The target is the DnaB-like helicase N-terminal domain protein from Orientia tsutsugamushi, which may be shown here as only one domain of the full chain. DnaB-type helicases unwind DNA during bacterial replication. The binder is a nanobody of 118 residues. Both chains are numbered sequentially as shown, not by an antibody scheme.

Target sequence: MEKDLAKIAPSNIQAEQMILGAILINNRALYNINEFLLPEHFYEPLHGKIYKSINLIISKGISATVISLKKYARQ

Starting nanobody: QVQLVESGGGLVQAGGSLRLSCVVSGSSSNYSFMGWYRQAPGKQRELVAAILNDGITNYVDSVKGRFTISKDNAKKTVYLQMNSLKPEDTADYFCNLLIRLGSGESVWGQGTQVTVSS

Structure prediction before any mutation:
Amino acid sequence: MEKDLAKIAPSNIQAEQMILGAILINNRALYNINEFLLPEHFYEPLHGKIYKSINLIISKGISATVISLKKYARQ
Amino acid sequence: QVQLVESGGGLVQAGGSLRLSCVVSGSSSNYSFMGWYRQAPGKQRELVAAILNDGITNYVDSVKGRFTISKDNAKKTVYLQMNSLKPEDTADYFCNLLIRLGSGESVWGQGTQVTVSS
Repeated sequence: MEKDLAKIAPSNIQAEQMILGAILINNRALYNINEFLLPEHFYEPLHGKIYKSINLIISKGISATVISLKKYARQ
Repeated sequence: QVQLVESGGGLVQAGGSLRLSCVVSGSSSNYSFMGWYRQAPGKQRELVAAILNDGITNYVDSVKGRFTISKDNAKKTVYLQMNSLKPEDTADYFCNLLIRLGSGESVWGQGTQVTVSS
């Protein structure tokens, strides 16, 4: 039984989810995005943390996927 | 200043196709992505397809495999090819250019209506 907790998800939340999803689909997207996007730019703080984790994973030479992201996001 | 003008909406039978266009006019170009949103009567506006500056795309699950977002930089136009349309795709479709992610600063078009009859 899931409750709709006041969907105040403005278009930024959906946009943030789309951007993160695009990076997970194709990690090469990060190379261009990194030039102008920082974790603190995200409206949703959790999305910023995810973005930071994706950057860390890729910097170690590992593919950022839902699986590898879950491993590092358990911090 | 940047302006977006959508076109290509209309009435179509279920199973049909439409191609929406979003012409970008005005100056400058640094943006996070462009996207197509839709809003059905009584519903909140939802993002359905996005194209990043480098051309990488993403879609919501309900339109994957049916909708394709693309761009033509020479024409300053972003497209949404909609195939296998369903009545639940009926909505106003809006083009959006997202300038700044955190604040949500963006440019919207006026919208184009898509109506899918059963």

All structures and binding effects described here are computed predictions; none has been measured.

The starting nanobody sits on a largely helical, greasy face of the target, running from P10 to A29, with further contacts on the loops around N32, F36 and F42. In CDR1, the binder's F33 packs against the target's A15 and I19. In CDR2, A50 and N58 meet the target's M18, L52 covers A22, D54 hydrogen-bonds to N32, and I56 rests on N26 and A29. In CDR3, L101 fills a pocket lined by the target's E16, I19, L37 and F42. Framework residues add to the edge, notably L47 beside the target's Q14 and M18. This design is the first reference, and each trial is compared with the best design so far.

The first trial is S32A, in CDR1, which removes a hydroxyl and leaves a small side chain. The substitution is expected to make little difference, and the reference stays as it is. S32 only grazes the target's F36, and A32 does no more than graze F36 and I19. Both side chains are probably too short to use the greasy surface in front of them.

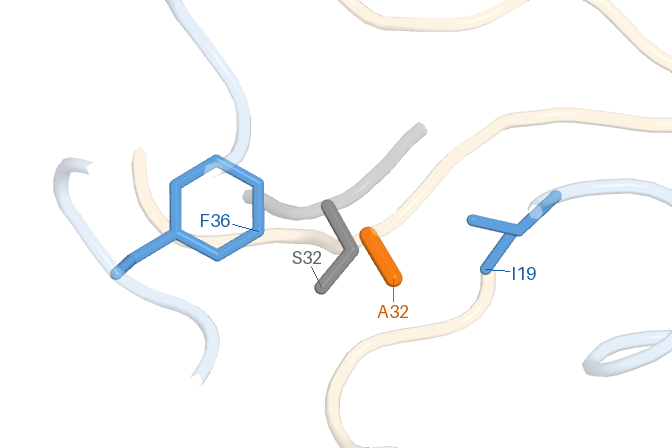
Close-up of S32A, with the old side chain in gray, the new one in orange and the target's I19 and F36 in blue. Here and below, any dashes link polar atoms that lie close in one sampled model; only those that persist from model to model count as bonds in the text.

The next trial is N58I, in CDR2, trading a polar amide for a branched hydrocarbon. It is expected to hurt, so N58 is kept. In the reference, the N58 side chain hydrogen-bonds to the backbone of the target's M18 and also packs on that residue. With isoleucine, the model does not settle on a reliable placement, so no new contacts can be read. A likely reason is that isoleucine cannot make the hydrogen bond.

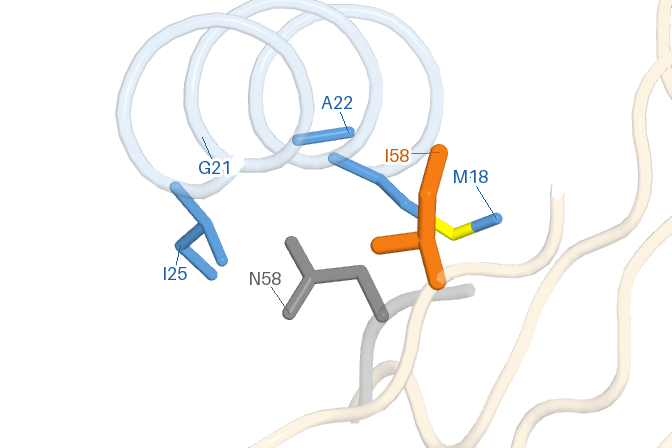
Close-up of N58I, with the target's M18, G21, A22 and I25.

D54L, also in CDR2, replaces an acidic side chain with a greasy one. The expected effect is close to nil, and the reference is unchanged. D54 hydrogen-bonds to the target's N32 and packs on it; L54 packs on the target's Y31 instead. Elsewhere, the binder's L52 picks up the target's I19, while the backbone hydrogen bond from G102 to N12 disappears. The polar contact lost and the greasy contact gained may roughly cancel.

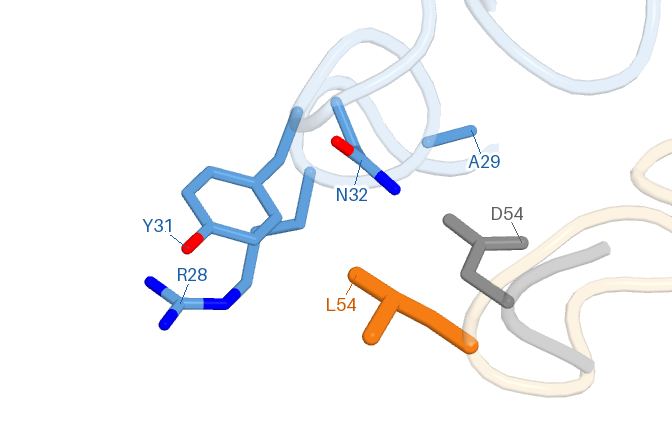
Close-up of D54L, with the target's R28, A29, Y31 and N32.

I56L, in CDR2, keeps the same atoms but moves the branch point of the side chain. This substitution is expected to hurt, and I56 remains. I56 packs on the target's N26 and A29, whereas the leucine version gives no dependable pose to compare. Since size and greasiness barely change, the shape of the side chain may be what matters, but the contacts cannot confirm it.

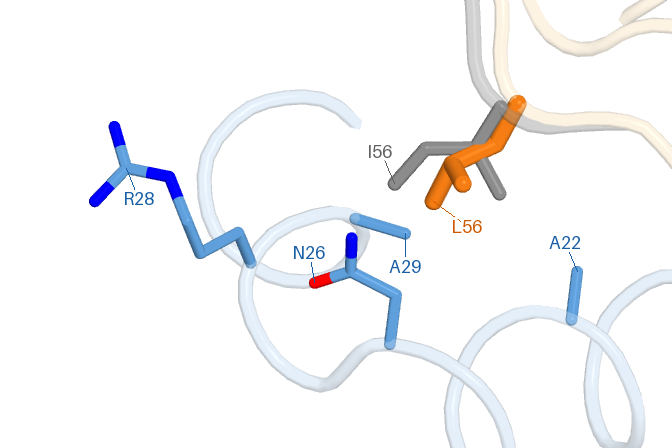
Close-up of I56L, with the target's A22, N26, R28 and A29.

S32L returns to CDR1, putting a larger, greasy side chain where the serine was. It is expected to help, and L32 is carried forward in a new reference. The grazing touch of S32 on the target's F36 becomes real packing by L32. The backbone of the binder's R45 also gains a hydrogen bond to the target's Q14. The simplest reading is that leucine is long enough to cover a greasy surface that serine and alanine leave largely open.

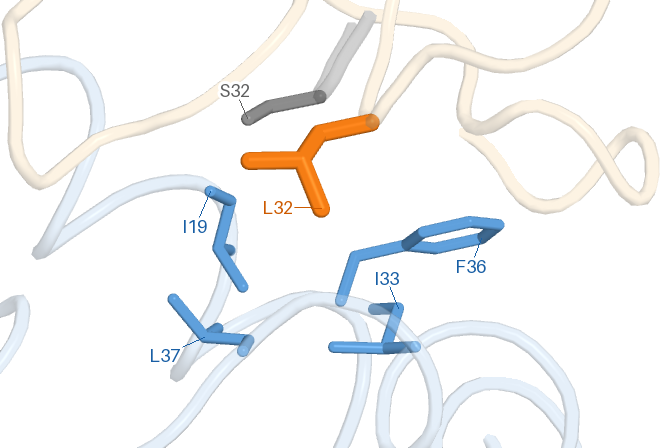
Close-up of S32L, with the target's I19, I33, F36 and L37.

L32F tests an aromatic ring at the same CDR1 position. Little change is expected, and L32 stays. The leucine packs on the target's F36, while F32 reaches I19, F36 and L37. The wider contact brings no predicted gain, perhaps because leucine already supplies most of the greasy cover this spot can use.

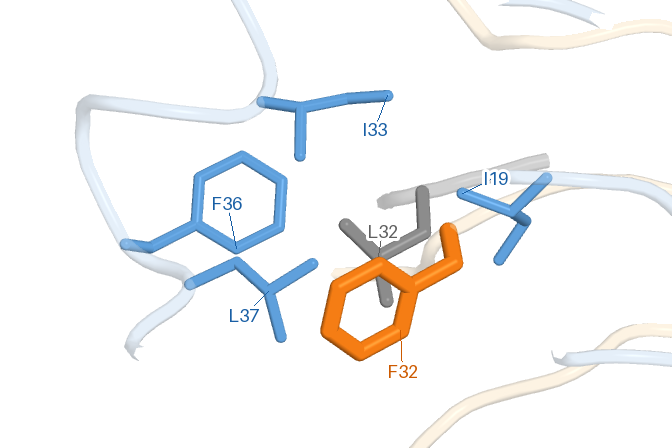
Close-up of L32F, with the target's I19, I33, F36 and L37.

Y59V, at the end of CDR2, swaps a large aromatic side chain for a small aliphatic one. The prediction is essentially level, and Y59 is retained. Either residue makes only marginal contact with the target's M18, which fits the small effect. Around it, the binder's Y37 gains packing on S11 and I56 on R28, while the R45 backbone hydrogen bond to Q14 is lost.

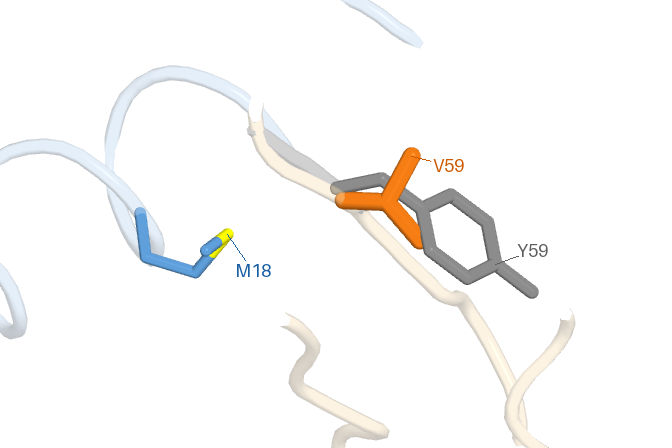
Close-up of Y59V, with the target's M18.

A50L, in CDR2, enlarges a small side chain. It is expected to leave binding about where it was, so A50 stays. Alanine and leucine both pack on the target's M18. The neighbors shift, however: the binder's L47 gains A15 and I56 gains R28, but L32 loses F36, L52 loses A22 and R45 loses its backbone hydrogen bond to Q14. The extra bulk may be buying contacts in one place at the expense of others.

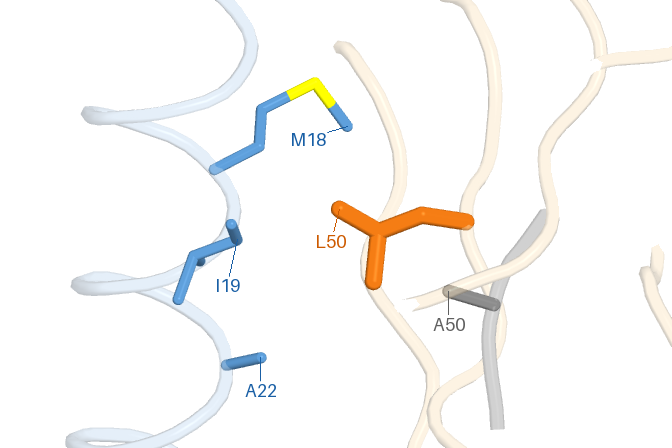
Close-up of A50L, with the target's M18, I19 and A22.

N30S, in CDR1, substitutes one polar residue with a smaller one. No real change is expected, and N30 is kept. N30 has no steady contact with the target in this reference, whereas S30 packs on the target's F36. A small polar side chain probably adds little against an aromatic ring, even when it touches it.

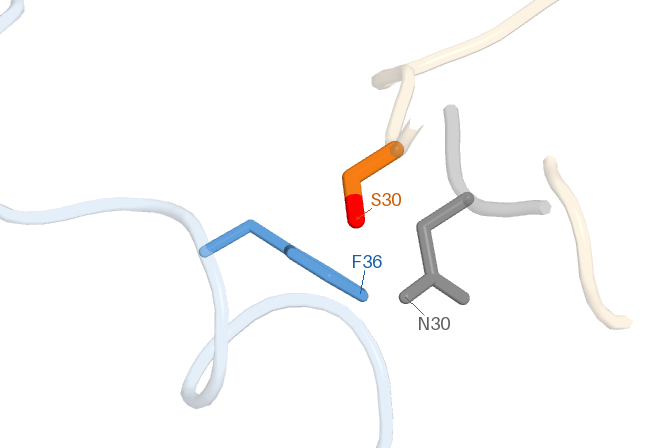
Close-up of N30S, with the target's F36.

L52M, in CDR2, exchanges a branched greasy side chain for a longer, unbranched one. The substitution is expected to help by a large margin, and M52 joins L32 in the new reference. L52 packs on the target's A22 and I33; M52 packs on I19, A22 and A29. Other gains come with it: the binder's L32 reaches I33, N53 hydrogen-bonds to N32, and D54 forms a salt bridge with R28. Only the R45 backbone hydrogen bond to Q14 goes. Methionine's flexibility may let it fit better between the helical side chains.

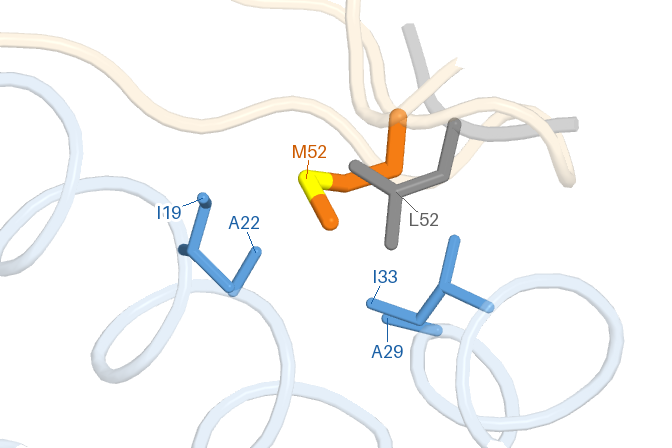
Close-up of L52M, with the target's I19, A22, A29 and I33.

N53F, the CDR2 neighbor, replaces a polar side chain with a bulky aromatic one. It is expected to hurt badly, and N53 remains. In the reference, N53 hydrogen-bonds to the target's N32 and packs against it. The phenylalanine version yields no trustworthy placement. Phenylalanine is much larger and its side chain cannot hydrogen-bond in the same way, so either difference could be to blame.

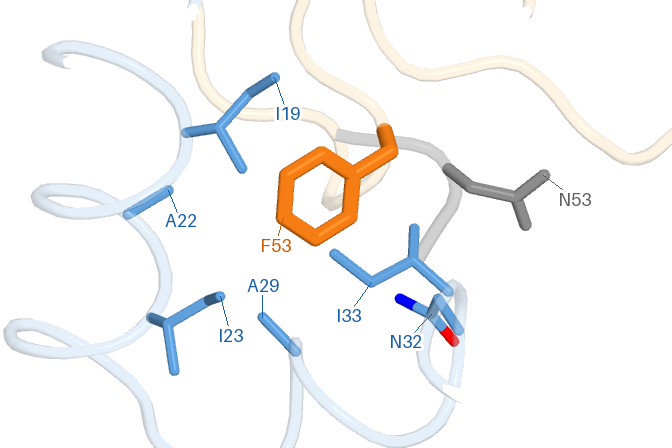
Close-up of N53F, with the target's I19, A22, I23, A29, N32 and I33.

D54A, in CDR2, cuts an acidic side chain back to a methyl group. This is expected to help, and A54 is carried forward alongside L32 and M52. The result is not what the contacts suggest: D54 forms a salt bridge with the target's R28 and packs on R28 and A29, while A54 merely brushes R28 and Y31. One possible reason is that holding a charged group at the interface costs it favorable contact with water, and the salt bridge may not repay that.

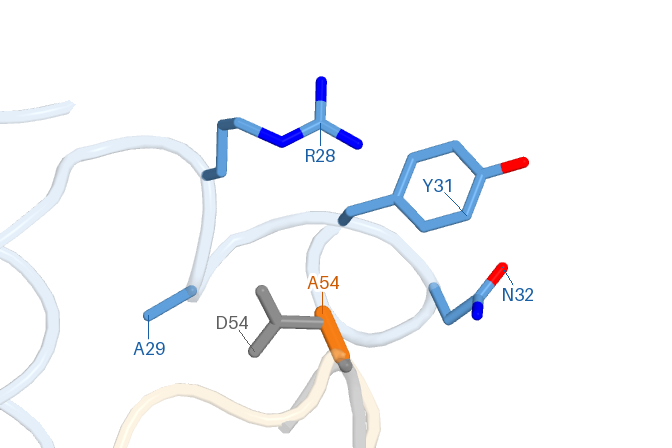
Close-up of D54A, with the target's R28, A29, Y31 and N32.

N58R revisits CDR2 with a long, positively charged side chain. A large loss is expected, so N58 stays. N58 hydrogen-bonds to the backbone of the target's M18 and packs on M18, A22 and I25. R58 keeps all that packing and adds G21, but the hydrogen bond is gone, and the binder's A50 no longer packs on M18. The likely problem is a bulky charge against a mostly greasy patch, without the bond that asparagine makes.

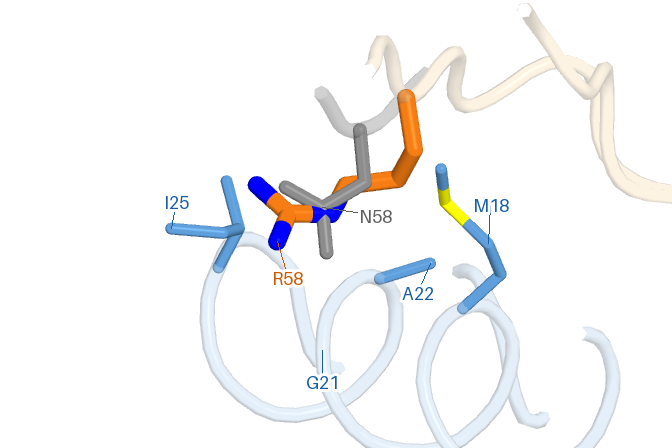
Close-up of N58R, with the target's M18, G21, A22 and I25.

N30Q, in CDR1, lengthens the side chain by one carbon and keeps its amide. The expected result is a near tie, and the reference keeps N30. Both N30 and Q30 pack on the target's F36. With the same chemistry and the same partner, a small effect is unsurprising.

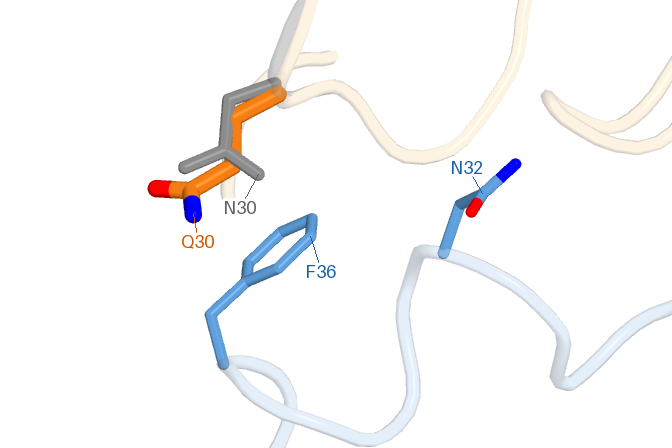
Close-up of N30Q, with the target's N32 and F36.

A50L is tried again, now with L32, M52 and A54 in place. This time it is expected to hurt, and A50 is kept. L50 packs on the target's M18, as A50 does, and adds I19. The binder's L47 gains A15 and V60 gains M18, but M52 loses I19, N53 loses its hydrogen bond to N32 and L101 loses H41. The larger side chain may be crowding contacts that the current reference depends on.

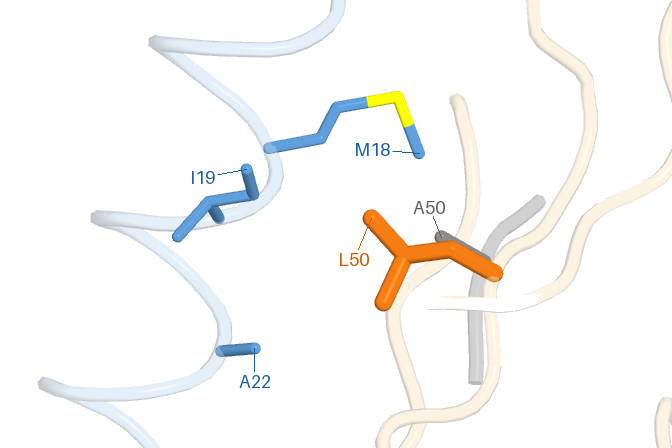
Close-up of A50L in the later reference, with the target's M18, I19 and A22.

L101N, in CDR3, replaces a greasy side chain with a polar one of similar size. It is expected to hurt badly, and L101 remains. In the reference, L101 packs on the target's E16, I19, L37, H41 and F42, more partners than any other binder residue has. With asparagine, the model finds no pose worth trusting. A polar amide is probably a poor match for this largely greasy pocket.

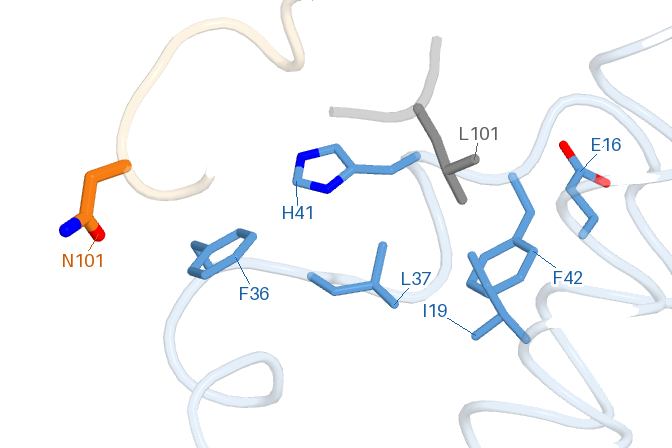
Close-up of L101N, with the variant laid onto the earlier design's pose and the target's E16, I19, F36, L37, H41 and F42.

L101W puts a much larger aromatic side chain at the same CDR3 position. Again the substitution is expected to hurt badly, and the reference keeps L101. W101 still packs on the target's I19, L37 and H41, but loses E16 and F42. The whole pose shifts, and in CDR1 N30 loses F36 while L32 loses I33 and L37. Tryptophan is greasy enough, so its size is the likelier fault.

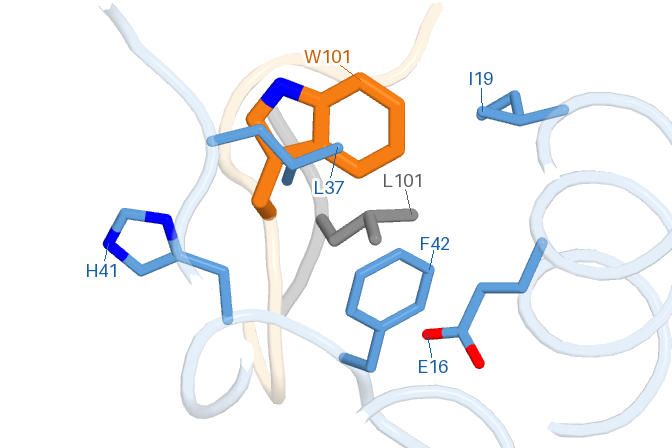
Close-up of L101W, with the target's E16, I19, L37, H41 and F42.

The best design overall is therefore the one carrying S32L, L52M and D54A. It is predicted to be far better than the starting nanobody, and its modelled interface is confident.

Final nanobody: QVQLVESGGGLVQAGGSLRLSCVVSGSSSNYLFMGWYRQAPGKQRELVAAIMNAGITNYVDSVKGRFTISKDNAKKTVYLQMNSLKPEDTADYFCNLLIRLGSGESVWGQGTQVTVSS

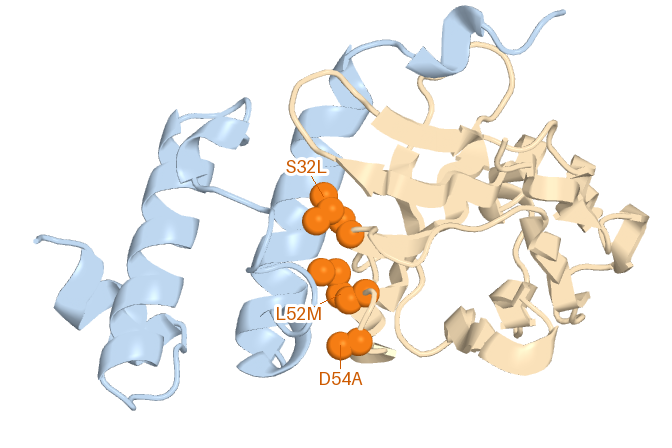
The whole final complex, with the target in pale blue, the binder in pale orange and the side chains that differ from the start as orange spheres.

The predictions favor a binder that lays greasy side chains along this helical face and keeps a few well-placed polar ones. At 101, leucine suits the pocket around the target's I19, L37 and F42; a polar residue or an oversized ring is best avoided. Position 32 wants a sizeable greasy side chain: leucine improves on serine, alanine does not, and phenylalanine only matches leucine. At 52, methionine is strongly preferred to leucine, and at 56 isoleucine is preferred to leucine.

Asparagine is favored at 53, by the target's N32, and at 58, by the backbone of M18. Large or greasy replacements there are expected to hurt, as is a positive charge at 58. Position 50 is best left small, though leucine costs something only in the later reference. At 54, alanine beats aspartate despite losing a salt bridge, while leucine, tried earlier in a different reference, brings no gain; the reason is uncertain. Positions 30 and 59 tolerate the changes tried and offer little leverage. F33, L47 and G102 also contact the target but were never varied, so their preferences remain open.